# Side-chain replacements in a minibinder against a DUF3224 domain-containing protein

Our target was a DUF3224 domain-containing protein: MKVLAGRFVLDLWEEDVYDEQEGIRLLRIRNKRTFEGDLQGTVKANRLQTRTPGGLVAYVGMERVRAEIEEGGCAFALRHSAVGDASIGSASIDVVPGSGTRELRGSRPAEVESPGPAE

Our starting minibinder was this: MAEVEVEVEDTGDGNLKATVTVTNPETGREAREEAEFGGMDVADVQDVRFIQRVFVMIKEAMLEAFPFA

Here is the predicted structure of the unmutated complex.
């Protein structure tokens, strides 16, 4: 048996209420978290969120995860949606297909003298 | 701030079982998610498939440990 322990610290939470009518708010939220310990990395997220006066929250978002466990590291995107209130909710959280990589460093950038495929 | 623990153990069938526990230290609320991985053992925790699944499990448990309120 092996145990990995860590903590997730909120680094940034920016809210922009861009529409409001009768207590119903629509927001853009940008946030960042850092993972410390045996699980290391960062999560950067953007959400579109609704808050209602009754306390219901619903949001959709995309998150960029950069994560390391031991010698292994990867980056990937999560698609995230959720709806609920303080007592009950539901969510869908998935890795975006094709977004996962073991290592992003050392990849040749498209603009580094590599015109699109010569074909 | 969330506290996270991932317990990883071989199931004896050539599978790996992971249990993610997230704790909200302000309220003491905990949540757990479990998954099994075929063809892996405890030495494979650095595998991309494991890392991705575990982070999804962490996000799921965080919603339970830190409800929308």
């Amino acid at each position: 048996m092996k145990v990995l322990a860590g903590r997730f610290v909120l680094d940034l939470w920016e809210e922009d209420v861009y529409d409001e009518q009768e207590g119903i708010r629509l927001l853009r939220i940008r946030n960042k978290r850092t993972f410390e310990g045996d699980l290391q990395g960062t999560v950067k997220a953007n959400r579109l969120q609704t808050r209602t006066p009754g306390g219901l929250v619903a949001y959709v978002g995309m998150e960029r995860v950069r994560a390391e466990i031991e010698e292994g590291g990867c980056a990937f995107a999560l698609r995230h949606s959720a709806v609920g209130d303080a007592s009950i909710g539901s969510a869908s959280i998935d890795v975006v297909p094709g977004s996962g990589t073991r290592e992003l460093r050392g990849s040749r950038p498209a603009e580094v003298e590599s015109p699109g495929p010569a074909e | 701030m969330a506290e996270v623990e991932v317990e990883v153990e071989d199931t004896g069938d050539g599978n790996l079982k992971a249990t993610v526990t997230v704790t909200n230290p302000e309220t003491g609320r905990e949540a757990r998610e479990e998954a099994e991985f075929g063809g892996m053992d405890v030495a494979d925790v650095q595998d991309v498939r494991f890392i991705q699944r575990v982070f999804v499990m962490i996000k799921e448990a965080m919603l339970e440990a830190f409800p929308f309120a």

Nobody measured binding here; every structure and every outcome was a computed prediction.

## E3Q+V8G+E60P

For the first mutant, E3Q+V8G+E60P, predicted affinity fell far below that of the starting design, our initial incumbent. Binder Gly8 kept the backbone hydrogen bond to target Lys2, and binder Pro60 leaned on target Ile93, but the binder shifted position. Glycine tends to loosen strands and proline to disrupt helices, so either could have been responsible.

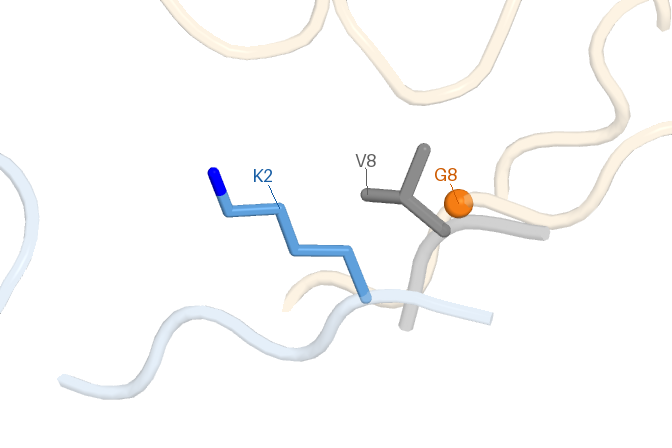
V8G beside target Lys2, with the old side chain gray, the new residue orange and the target blue. Each close-up shows one of several predicted models, with close polar atoms joined by dashes; a bond that most other predictions lack is treated as absent in the text.

## E9R

Next came E9R, and predicted affinity was maintained. On the binder's first strand, arginine lay against target Met1 just as glutamate had, suggesting that this contact cared little about charge. The incumbent stayed.

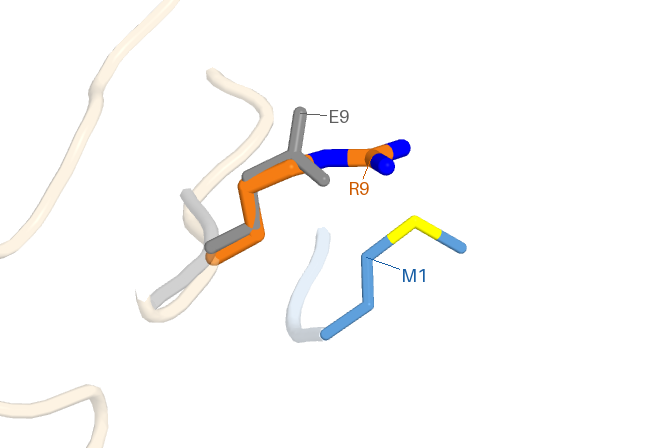
E9R beside target Met1.

## Q46N

Q46N left the modelled binder about as sticky as before. In a binder loop, Gln46 had hydrogen-bonded to the backbone of target Glu71 and Gly72, whereas the shorter asparagine simply rested against Gly72. Those bonds seemed dispensable, but the replacement was not kept.

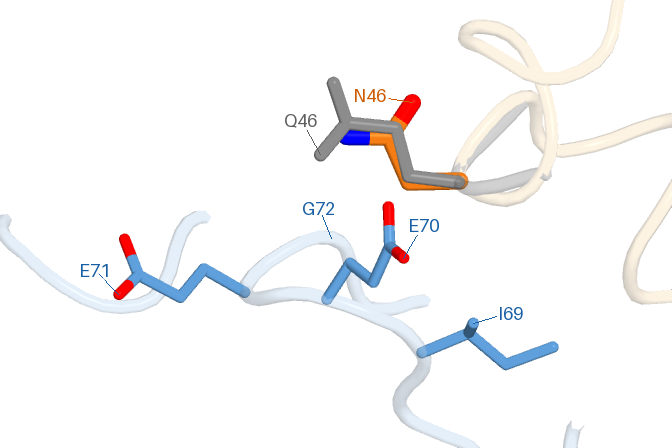
Q46N with target Ile69, Glu70, Glu71 and Gly72.

## E7D+V45M+P67W

With E7D+V45M+P67W, computed binding appeared unaffected, and the incumbent held. In the binder's loops, Met45 kept target Lys2 and Glu70 while trading Ile69 for Leu4, and Trp67 met target Gly84 where proline had met Ala86. Binder position 7 remained peripheral. The larger side chains apparently exchanged contacts for little net gain.

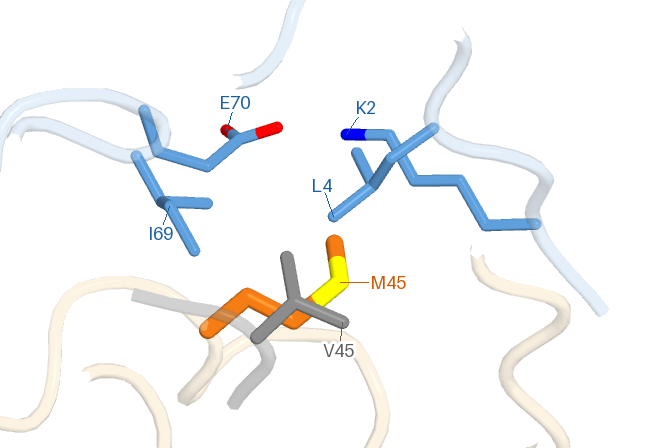
V45M with target Lys2, Leu4, Ile69 and Glu70.

## I51Y

For the I51Y mutant, predicted affinity fell steeply, and it was discarded. Ile51, on the binder's helix, had nestled against target Ile69 and Cys74. Tyrosine gave up Cys74 and reached Leu39, while binder Val45 lost target Ile69 and Glu70. My reading is that a bulky ring with a polar tip fitted this greasy site poorly and disturbed the neighbouring loop.

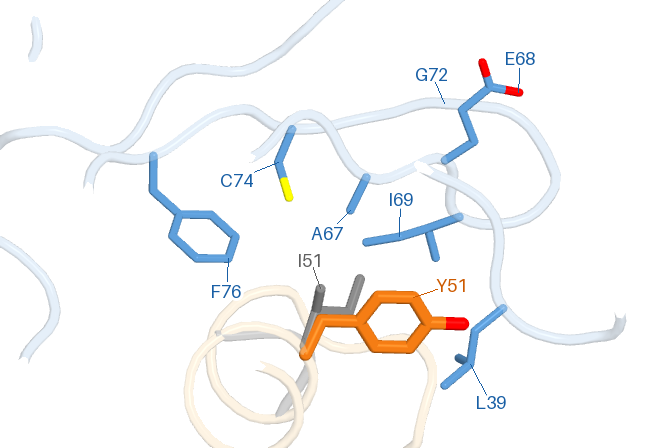
I51Y among target residues including Leu39, Ile69, Cys74 and Phe76.

## E5D+V6T+Q52M

Then came E5D+V6T+Q52M, and predicted affinity worsened, so the incumbent stayed. Binder Asp5 only grazed target Val3, where glutamate had sat closely. Binder Thr6 kept the backbone bond to target Leu4, and binder Met52 still met target Phe76 and Val95. The shorter acid or the added polarity at position 6 may have hurt the strand, though we can't separate the three replacements.

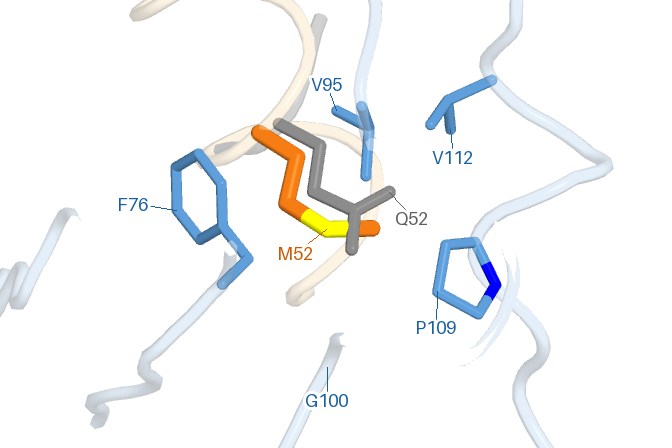
Q52M with target residues including Phe76 and Val95.

## E5K

E5K made the binder stickier in the prediction, and this mutant became the incumbent. Binder Lys5 lay against target Val3, as glutamate had, while binder Met1, Ala2 and Val6 gained contacts with target Val9, Phe8 and Leu4, respectively. Those same gains had brought no benefit in E7D+V45M+P67W, so the contacts did not really explain the improvement. Shedding a negative charge was one possible cause.

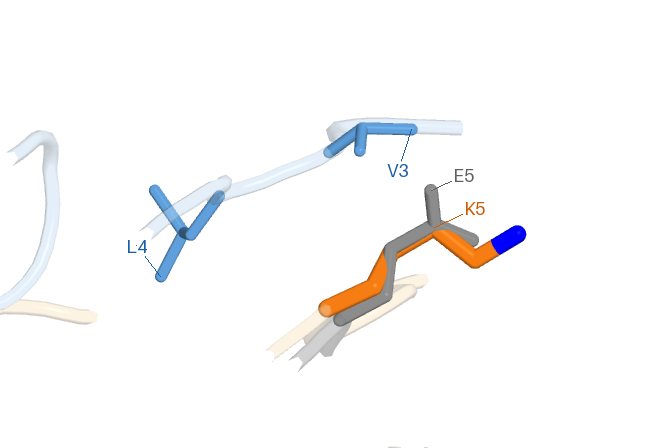
E5K beside target Val3 and Leu4.

## M1Q+V4L+K5Y

In the presence of M1Q+V4L+K5Y, predicted binding appeared unchanged from the new incumbent, which stayed. Binder Gln1 kept target Arg7 and Val9, binder Leu4 exchanged target Phe8 for Phe35 and Leu39, and binder Tyr5 met target Ala5 instead of Val3. Perhaps losing the acid at position 5 had mattered more than gaining lysine, although the other replacements could have masked a cost.

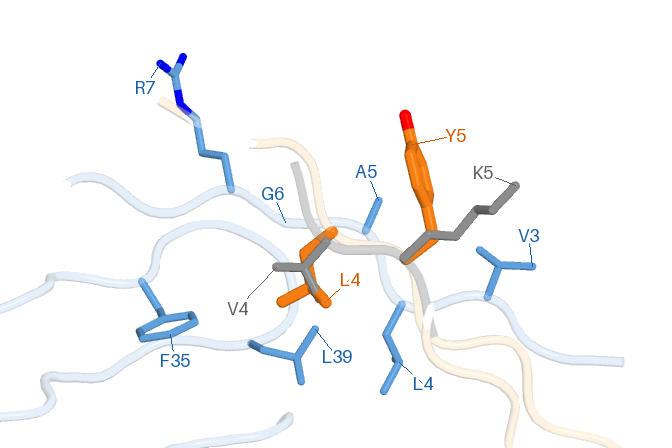
V4L+K5Y with target residues including Val3, Ala5, Phe35 and Leu39.

## K59R

For K59R, computed affinity stayed level, and lysine was retained. On the binder's helix, Lys59 had formed a salt bridge with target Glu63 while sitting near the positive Arg33. Arginine preserved the bridge and reached target His80, but it also approached target Arg47. Extra contact and extra repulsion may have cancelled.

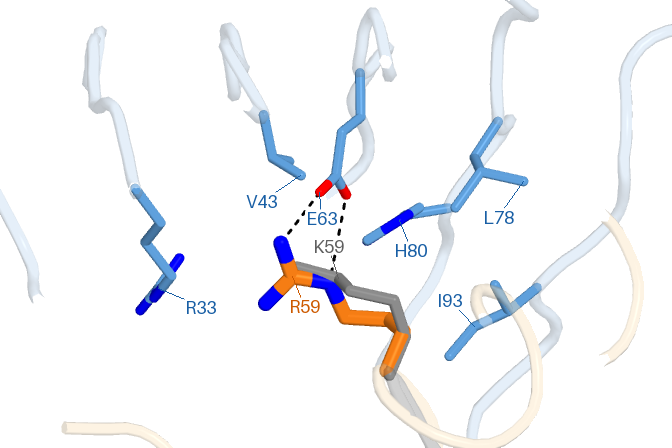
K59R with target residues including Arg33, Glu63, His80 and Ile93.

## F50Y

F50Y followed, and predicted affinity worsened sharply. Phe50, on the binder's helix, had pressed against target Ile69; tyrosine hardly reached it. The adjacent binder loop also lost its contact with target Glu70 and its hydrogen bond to Glu71. The only addition was a hydroxyl, which suggests that this spot tolerated extra polarity or length badly. Phenylalanine stayed.

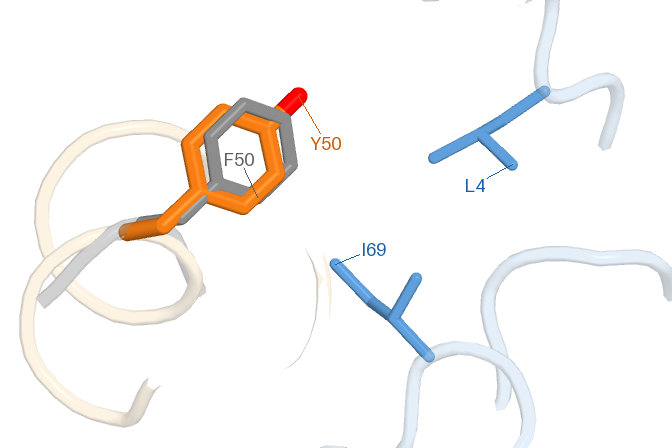
F50Y with target Leu4 and Ile69.

## V6M+Q46Y+K59N

V6M+Q46Y+K59N rendered the modelled binder far less sticky and was dropped. Binder Met6 held on to target Leu4 but lost Leu39, and binder Tyr46 met target Ile69 instead of bonding to Glu71. Binder Asn59 offered target Glu63 a hydrogen bond in place of the salt bridge. That lost charge pairing and the altered strand packing were both plausible costs.

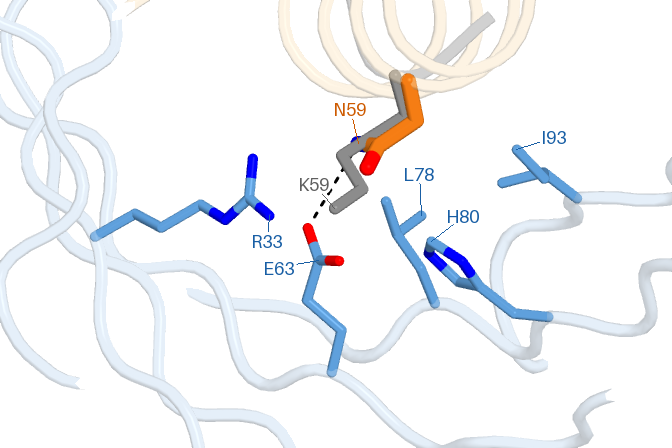
K59N with target residues including Arg33, Glu63, His80 and Ile93.

## E60K

With E60K, binding appeared unaffected in the prediction. Lysine at this position on the binder's helix settled against target Ile93, which glutamate had only brushed, while binder Phe55 lost target Val43. The charge reversal seemed to count for little, and it was not carried forward.

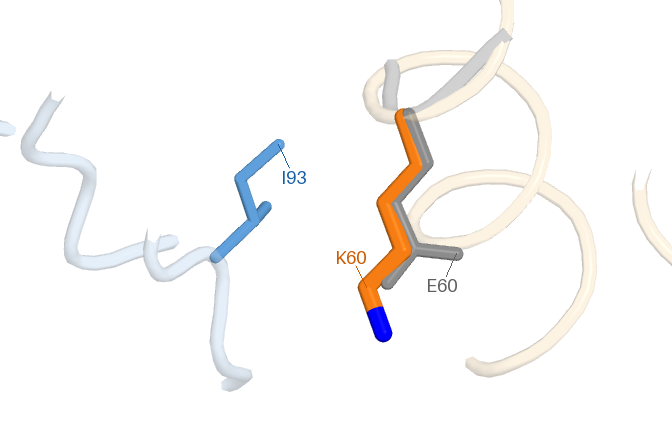
E60K beside target Ile93.

## V6A+F50L+K59Q

For V6A+F50L+K59Q, predicted affinity fell a long way, and the incumbent held. Binder Ala6 kept its backbone bond but lost side-chain contact with target Leu4 and Leu39. Binder Leu50 let go of target Ile69, and binder Gln59 hydrogen-bonded to target Arg33, leaving no salt bridge to Glu63. Hydrophobic contact and charge pairing vanished together, so we can't blame any one replacement.

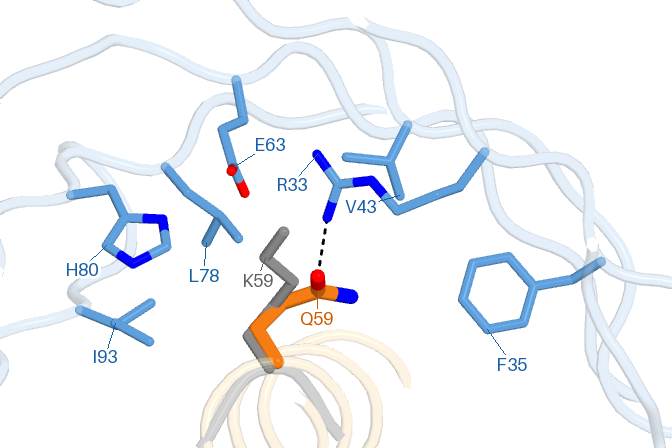
K59Q with target residues including Arg33, Glu63 and Ile93.

## E3D+F55Y+I58Y

Next was E3D+F55Y+I58Y, whose computed affinity was far worse, so it was set aside. Binder Asp3 gained a salt bridge to target Arg7. On the binder's helix, however, Tyr55 lost target Val43 and Ala67, and Tyr58 met target Phe8 instead of Phe35. I suspect that added bulk and hydroxyls on this hydrophobic face outweighed the new bridge, though neither tyrosine was tested alone.

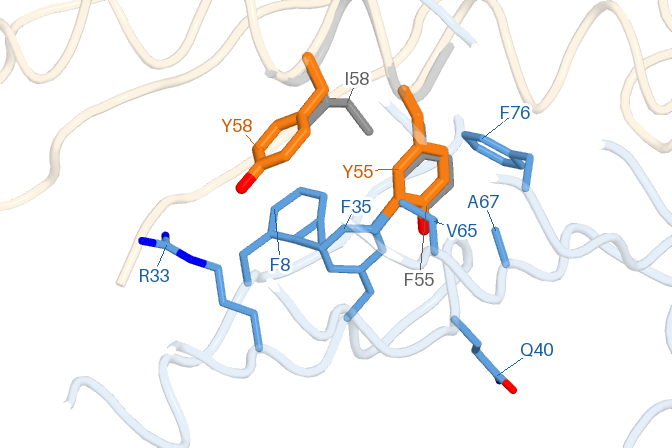
F55Y+I58Y with target residues including Phe8, Phe35, Val65, Ala67 and Phe76.

## A2G+R49K+Q52R

A2G+R49K+Q52R made the modelled binder stickier, and all three replacements joined the incumbent. Binder Gly2 kept the backbone bond to target Phe8. On the binder's helix, position 49 still had no lasting partner, and Arg52 lay along target Phe76 and Val95, as glutamine had.

Elsewhere, binder Val4, Ile51 and Leu63 gained target Leu39, Ala67 and Ile93, respectively, while binder Phe55 lost target Val43 and Phe76. The hydrophobic face may have settled more favorably, but no single replacement could take the credit.

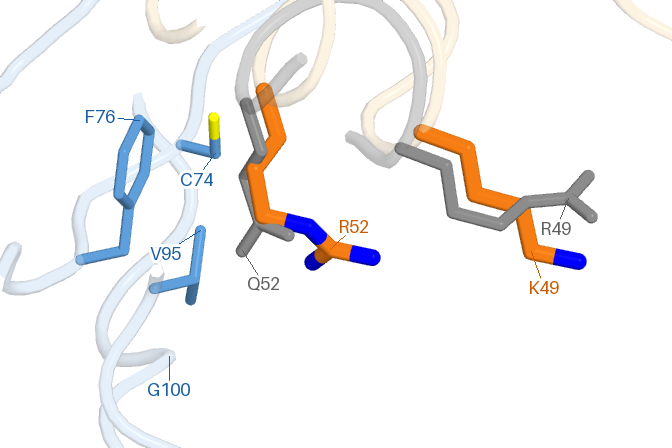
R49K+Q52R with target Cys74, Phe76, Val95 and Gly100.

## Q46N revisited

When Q46N was made on this incumbent, predicted binding again appeared unaffected. Binder Asn46 lost the hydrogen bond to the backbone of target Glu71 and only skimmed that turn. A similar result in two backgrounds strengthened the case that this bond contributed little. Glutamine stayed.

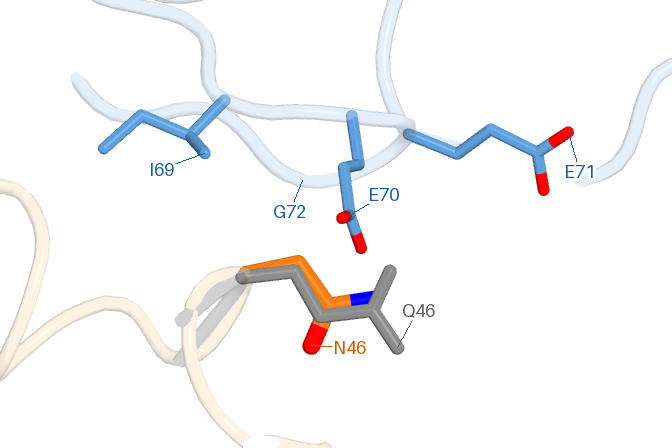
Q46N near target Ile69, Glu70, Glu71 and Gly72.

## F68V

For F68V, predicted affinity stayed level, and the incumbent remained. In the binder's tail, Phe68 had spread across target Val57, Val83, Gly84, Ser87 and Ile88; valine kept only Val57. Meanwhile, binder Lys59 gained a hydrogen bond to target His80. Either the ring's broad contact was worth little, or gains elsewhere compensated.

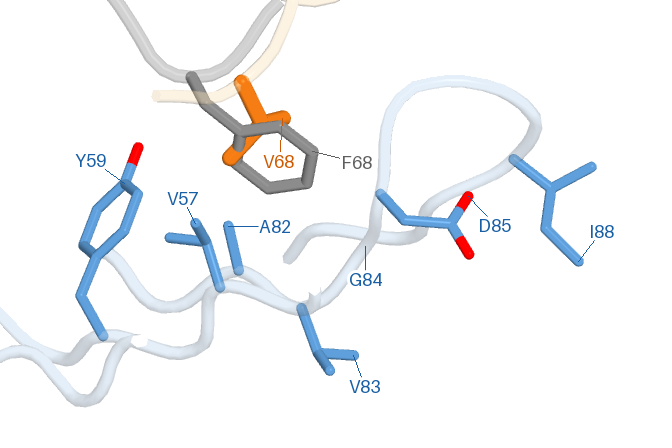
F68V with target residues including Val57, Val83, Gly84 and Ile88.

## A2G+E5K+R49K+Q52R

The best design overall carried A2G+E5K+R49K+Q52R and was predicted to bind far better than the start, with a confidently modelled interface.

Here was its sequence: MGEVKVEVEDTGDGNLKATVTVTNPETGREAREEAEFGGMDVADVQDVKFIRRVFVMIKEAMLEAFPFA

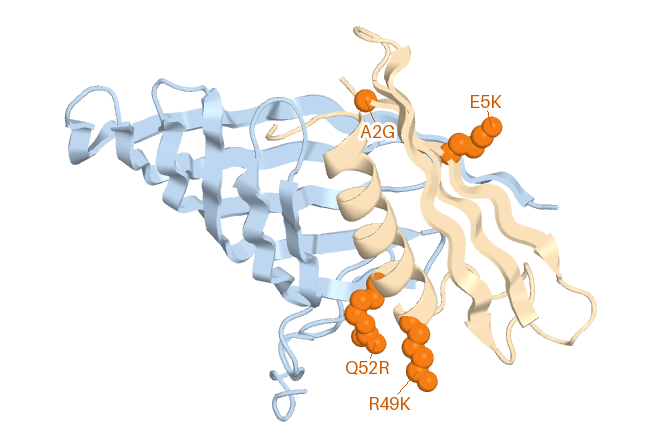
The whole final complex, with the target pale blue, the binder pale orange and the side chains that differ from the start as orange spheres.

So what did this target want? The predictions favored a binder strand whose positions 2, 4, 6 and 8 paired, backbone to backbone, with target Phe8, Gly6, Leu4 and Lys2. Valines at binder positions 4 and 6 added hydrophobic contact, and lysine beat glutamate at 5.

They also favored a binder helix with Phe50 and Ile51 against target Ile69, and hydrophobic Phe55 and Ile58 against target Phe35. Lysine or arginine at binder position 59 paired with target Glu63. The binder's Arg52 covered target Phe76 and Val95, though it was favored only in company with Gly2 and Lys49. Binder positions 9, 46, 60 and 68 tolerated the single replacements tried.

The clearest thing to avoid, by these predictions, was tyrosine at binder position 50 or 51. With less certainty, because the replacements came in groups, they also argued against replacing Val6, neutralizing position 59, putting tyrosines at 55 and 58, and introducing glycine at 8 or proline into the helix.